User: The target is ATPase P from Limnochorda pilosa: MAEVRIGLGGMSCPSCAPTIERALGEIPGVGTASVNFTVEQATVRFDPERTETQAVVHVVEEMGYTARRARAWLKLGGMSGASCAQTPPRG

The starting nanobody, numbered sequentially along its chain, is: DVQLVESGGGLVQPGGSLRLSCAASGRSVSLTPFGWFRQAPGKEREFVVAINYEGKTEDAVSLEGRFTISRDNAKNTVYLQINSLRPEDTAVYYCASSLSVLLRNYDDEGEFDYWGQGTLVTVSS

Predicted starting complex, target first:
Amino acid sequence: MAEVRIGLGGMSCPSCAPTIERALGEIPGVGTASVNFTVEQATVRFDPERTETQAVVHVVEEMGYTARRARAWLKLGGMSGASCAQTPPRG
Amino acid sequence: DVQLVESGGGLVQPGGSLRLSCAASGRSVSLTPFGWFRQAPGKEREFVVAINYEGKTEDAVSLEGRFTISRDNAKNTVYLQINSLRPEDTAVYYCASSLSVLLRNYDDEGEFDYWGQGTLVTVSS
């Protein structure tokens, strides 16, 4: 099983969370989907032989929300040191 | 529960066109790959065309681009457009879908878990 976190934009109220959870749970290969309104994030556990992160993004965007891939949203690697790595000492 | 029901088959003349429908229930046609396969009398079932959840398609090269898959998300229906029909296109046509979102080998029957009952297309002279 794999797990991915997707940033969500366009959630205007807490009731969006269960709506998105239900839609993500309908994706074949998704075992669990949890949407947290406060942190604006979906956490999806899925079978990597049957689905992929892009399918989660696809469903979120079809519903009219924006989806940010965990890597880009969290700025992993380059992002976690981003201000250190991308700040003035390098020009 | 996923169910697939094909329709639109019938008798057509060579050179004609026909559109087959595959009505899906229990799952959105936008969430999983769909494929069309066919089986002529006495032959092995063969790949015709498939579409992934992003709309990317691949067809059997031997069919020379005469077969086009499409989908209508609002009607939850997948279509097969067959053009320039030939007598060798006579077959039972099957719609198929997967338990998986992923489609790695478009022409592999093993990628598909749900199958319709088929619709017969007969091309006569």

Reply: All structures here are computed, so every effect on binding is a prediction rather than a measurement.

User: What does Y53->D/L102->S do to the nanobody?

Reply: Computed binding goes down sharply. In CDR2, Y53 lies against the target's E52, Q54, A55 and H58, hydrogen bonding to E52 and the A55 backbone. In CDR3, L102 covers target residues R50 to E52. The mutant has no reliable pose. Both replacements remove bulk, and aspartate brings negative charge near E52, but their effects cannot be separated.

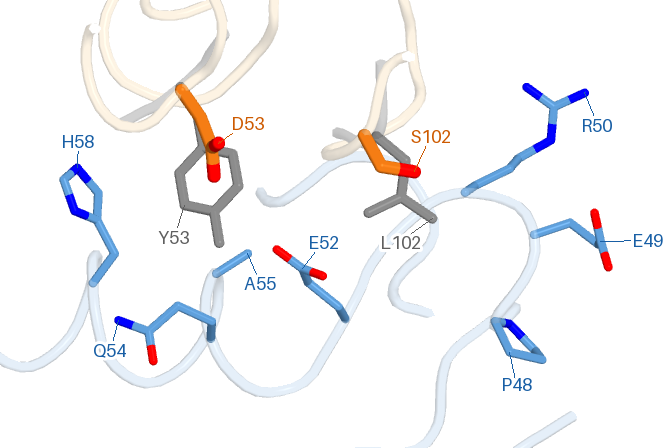
Y53->D/L102->S laid onto the earlier pose near target R50, E52, A55 and H58, with old side chains gray, new ones orange and target residues blue. Here and below, any dashes link polar atoms that lie close in one sampled model; the text counts only contacts that most of the models share.

User: What about V101->F/L102->G, both in CDR3?

Reply: This mutant ranks far lower than the starting design, with no dependable placement on the target. V101 nestles against the target's P28, T51 and A55, and both it and L102 form backbone hydrogen bonds with target R50. Phenylalanine may crowd that space, while glycine removes packing and could loosen the loop. Either might be responsible.

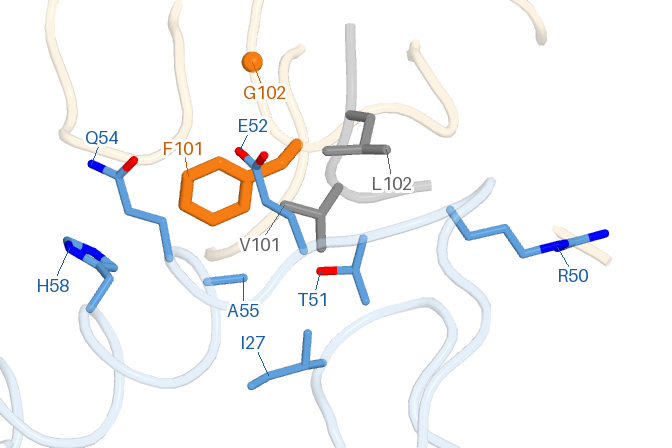
V101->F/L102->G near target R50, T51, E52 and A55.

User: How does L31->D in CDR1 fare?

Reply: It is expected to reduce affinity greatly. L31 only grazes the target's E26, I27, P28 and V59, and with aspartate the complex cannot be modeled with confidence. A short, charged side chain is probably a poor match for a greasy patch bordered by glutamate.

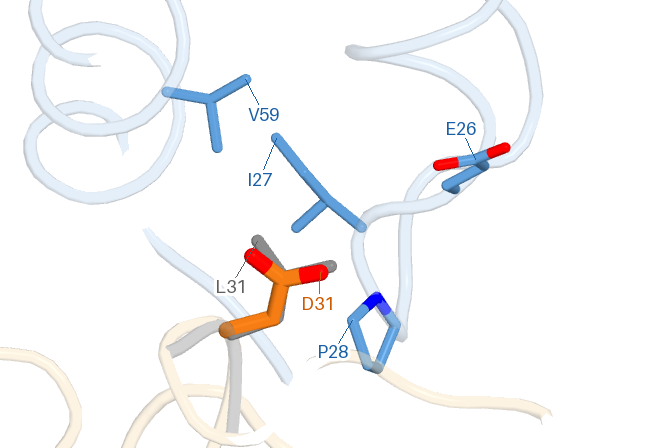
L31->D laid onto the earlier pose beside target E26, I27, P28 and V59.

User: And L31->Y?

Reply: Tyrosine is predicted to be beneficial, and this mutant becomes the incumbent. Where leucine hardly reaches, Y31 rests against the target's E26, I27, V59 and E62 and hydrogen bonds to E62. Its ring seems to fill the nonpolar space while its hydroxyl meets the polar rim. Elsewhere, the binder's E54 gains contact with target H58, and its T32 leaves target P28.

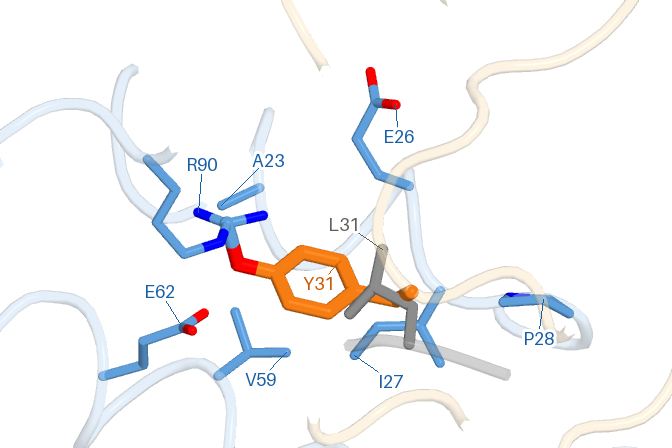
L31->Y among target E26, I27, V59 and E62.

User: With Y31 in place, what does L99->I do in CDR3?

Reply: It ranks lower than the incumbent. Both leucine and isoleucine make a backbone hydrogen bond to target R50, so the visible differences lie elsewhere. The binder's T32 regains target P28 and its Y53 adds a backbone hydrogen bond with target H58, but Y31 loses its bond to target E62. A small shift in pose may cost more than it brings.

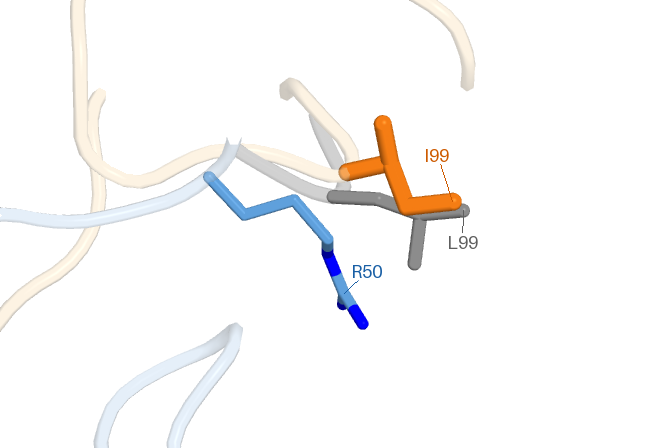
L99->I beside target R50.

User: What about the same swap further along CDR3, L103->I?

Reply: Computed binding goes up substantially, making this the new incumbent, with Y31 and I103. Neither leucine nor isoleucine touches the target consistently here, so the contacts do not explain the gain. Isoleucine branches closer to the backbone and might steady the loop, but that is conjecture.

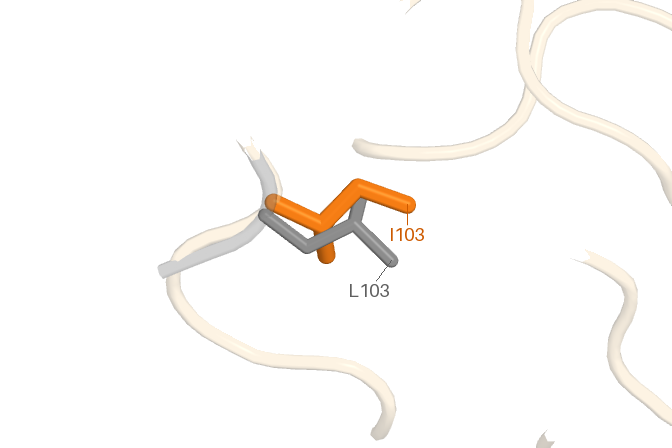
L103->I, with no target residue near enough to be drawn.

User: How does R27->F in CDR1 compare?

Reply: It is predicted to be strongly deleterious. In the incumbent, R27 leans on the target's P28 and hydrogen bonds to the backbone of E26. The mutant yields no trustworthy pose. Phenylalanine could in principle stack on proline, but it lacks the hydrogen bond donors and positive charge that probably suit this acidic edge.

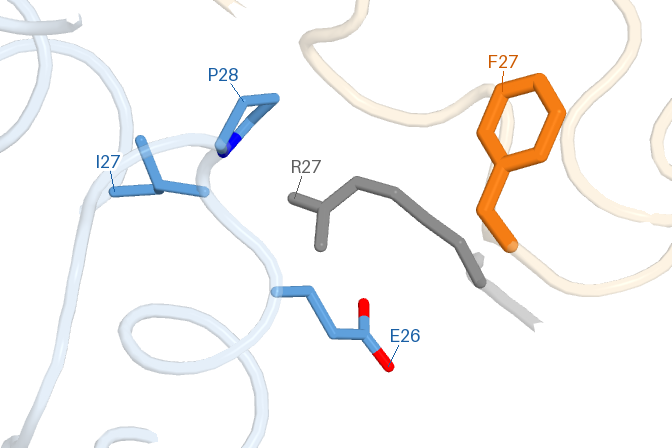
R27->F near target E26, I27 and P28.

User: And next door, S28->N?

Reply: The mutant ranks much lower. The binder's S28 sits snugly against target E26, whereas asparagine only brushes it. Binder Y31 also loses target I27 and E62, including its hydrogen bond, although binder Y53 gains bonds with target E52 and H58. The larger side chain may displace CDR1 from its patch.

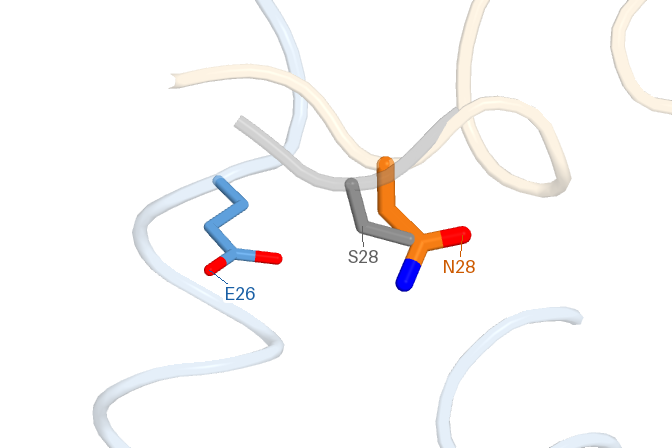
S28->N beside target E26, with the old binder laid onto the new pose.

User: What happens with R27->E/S98->Y?

Reply: The pair is expected to reduce affinity severely, and no convincing pose emerges. Glutamate gives up arginine's hydrogen bond to the target's E26 backbone and puts like charges close together. In CDR3, S98 just skims target P28, and tyrosine may be too large there. The loss cannot be assigned to either replacement alone.

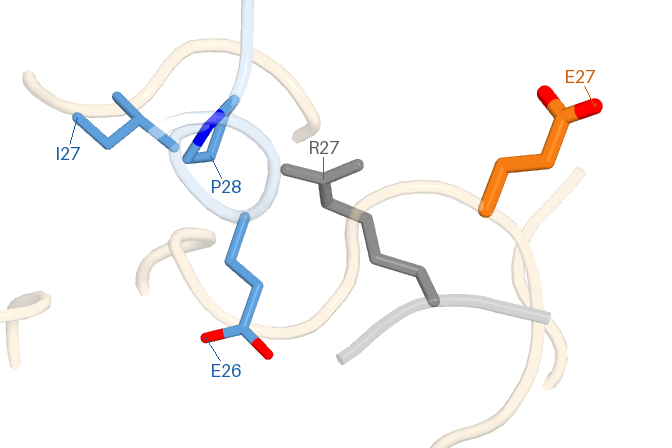
R27->E laid onto the earlier pose near target E26, I27 and P28.

User: Returning to binder position 31, what does Y31->R do?

Reply: Computed binding goes down steeply. The incumbent's Y31 contacts the target's I27, V59 and E62, hydrogen bonding to the last. Arginine might seem a natural partner for E62, yet the mutant has no reliable pose. The nonpolar surface of I27 and V59 probably suits a ring better than a flexible, charged chain.

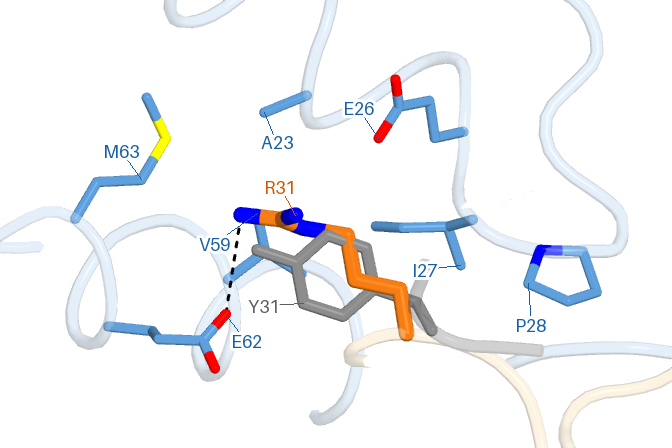
Y31->R near target E26, I27, V59 and E62.

User: And Y31->H?

Reply: Histidine is also predicted to be highly deleterious. It keeps the hydrogen bond to target E62 and the contact with V59, but no longer packs against I27 or E62. The binder's R27 also slips off target P28. The hydrogen bond alone thus appears insufficient, and tyrosine's larger, less polar ring probably matters too.

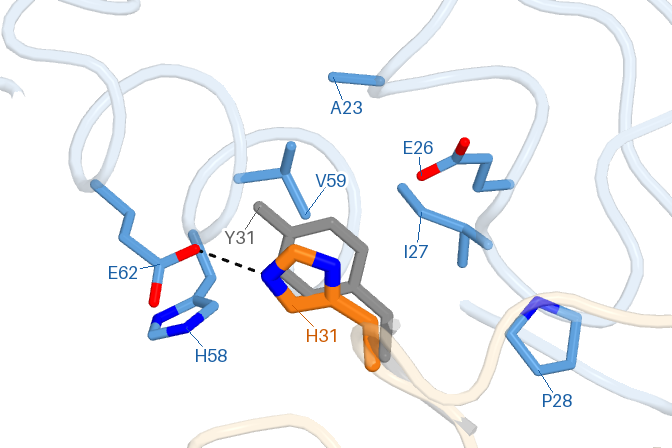
Y31->H near target I27, V59 and E62.

User: What is the effect of S30->G in CDR1?

Reply: It ranks far below the incumbent. S30 rests on target E26, while glycine makes no lasting contact, and the binder's R27 again loses target P28. Removing the side chain gives up a small contact and may also make CDR1 too flexible to hold its shape.

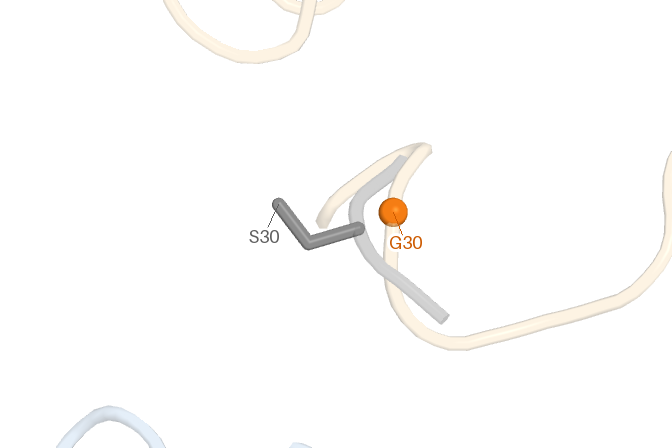
S30->G with the old binder laid onto the new pose and no target residue near enough to be drawn.

User: How about S100->W in CDR3?

Reply: This replacement is expected to reduce affinity markedly. S100 lies against target R50 and hydrogen bonds to its backbone. Tryptophan spreads across the target's P28, G29 and R50 but loses that bond. Binder Y31 gains target P28, and binder Y53 gains target E52 and Q54. However, Y31 comes away from target E62, and binder S28 from target E26. The bulky ring seems to shift the interface, trading away better contacts.

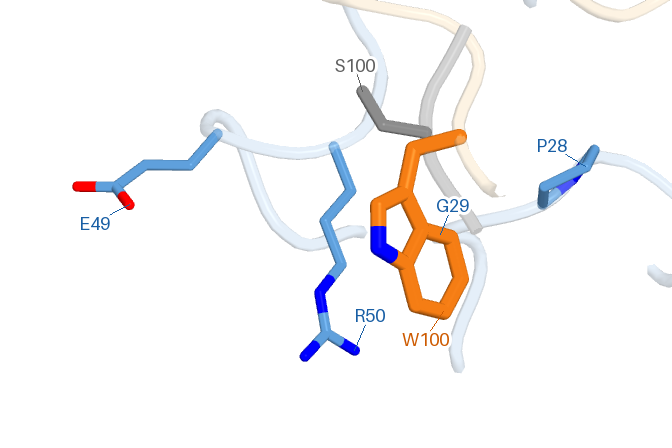
S100->W beside target P28, G29 and R50.

User: What does L99->M do?

Reply: It is predicted to be neutral, so the incumbent stays. Methionine keeps leucine's backbone hydrogen bond to target R50, as one would expect of a bond that does not use the side chain. The binder's R27 loses target P28 here too, which suggests that this contact alone does not explain the drops with H31 and G30.

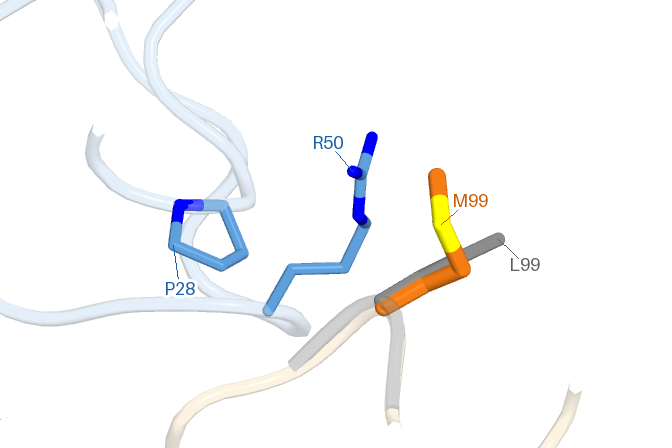
L99->M near target P28 and R50.

User: And L99->I/V101->T?

Reply: Together they are expected to enhance affinity, and both join Y31 and I103 in the incumbent. Threonine is shaped much like valine and keeps its packing on the target's P28 and T51 and its backbone bond with R50. Its hydroxyl adds hydrogen bonds to T51 and the R50 backbone. I99 retains its backbone bond and now also packs against target R50. Since L99->I alone ranks lower, threonine is a tempting explanation, but that comparison lacks I103, and no mutant isolates T101.

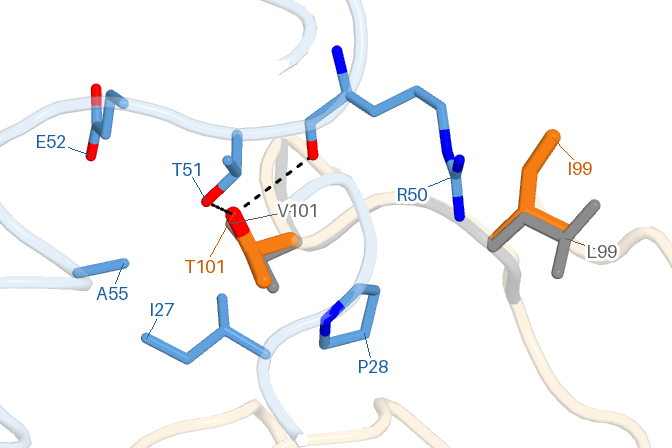
L99->I/V101->T near target P28, R50 and T51.

User: What about Y53->L in CDR2?

Reply: Computed binding goes down heavily, and the mutant has no credible pose. In the incumbent, Y53 lies against the target's A55 and H58. Leucine is hydrophobic but shorter and not flat, so it probably cannot cover this helix surface as the ring does. That also fits the earlier loss with aspartate here, though that mutant carries a second replacement.

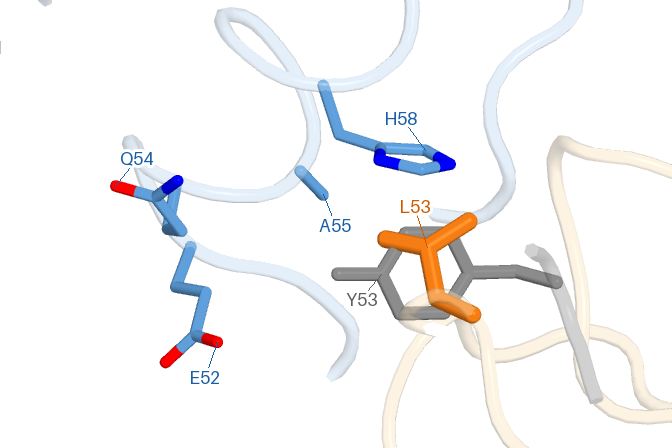
Y53->L near target E52, Q54, A55 and H58.

User: And S100->P?

Reply: Proline is predicted to be very deleterious, leaving the binder's placement uncertain. S100 touches target R50 and hydrogen bonds to its backbone. Proline has neither a hydroxyl nor a backbone NH to donate, and may bend the stretch of CDR3 that runs along R50. As with tryptophan, serine's small size and hydrogen bonding seem hard to replace.

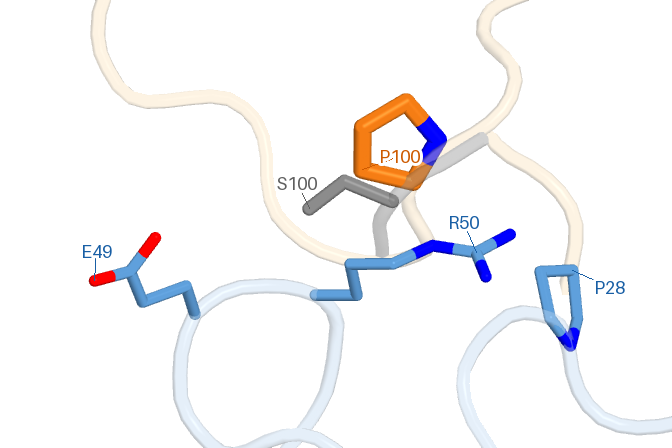
S100->P near target P28, E49 and R50.

User: Which design comes out best overall?

Reply: The one carrying L31->Y/L99->I/V101->T/L103->I ranks far higher than the start and has a confidently modeled interface. Its sequence is: DVQLVESGGGLVQPGGSLRLSCAASGRSVSYTPFGWFRQAPGKEREFVVAINYEGKTEDAVSLEGRFTISRDNAKNTVYLQINSLRPEDTAVYYCASSISTLIRNYDDEGEFDYWGQGTLVTVSS

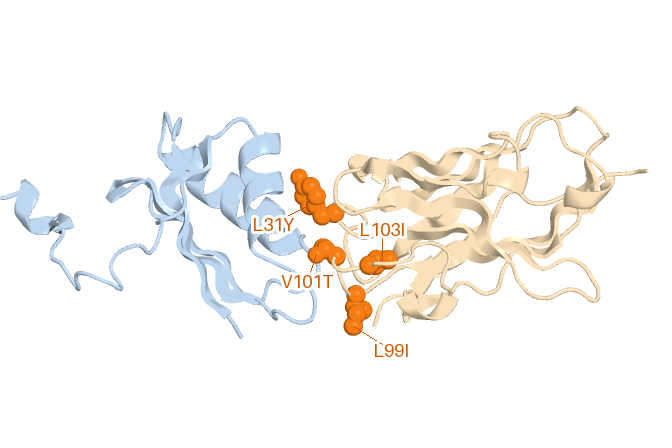
The whole final complex, with the target pale blue, the binder pale orange and side chains that differ from the start as orange spheres.

User: What does this target want from a binder?

Reply: The predictions favor a CDR3 that follows the target's R50 to E52 loop closely and hydrogen bonds to it. In the binder, that means a small serine at 100, threonine at 101 in combination with isoleucine at 99, and leucine kept at 102 for packing. Isoleucine at 103 is strongly favored despite making no steady contact.

They also favor tyrosines on the target's helices. Binder Y31 covers target I27 and V59 while bonding to E62, and binder Y53 lies on target A55 and H58. Around the target's E26 and P28, the preference is for the binder's arginine at 27 and small serines at 28 and 30.

On the binder, the predictions argue against charged side chains or histidine at 31, leucine at 53, replacing R27, asparagine at 28, glycine at 30, and tryptophan or proline at 100. Added bulk or an extra hydrogen bond is not expected to help when it pulls Y31 away from its patch on the target.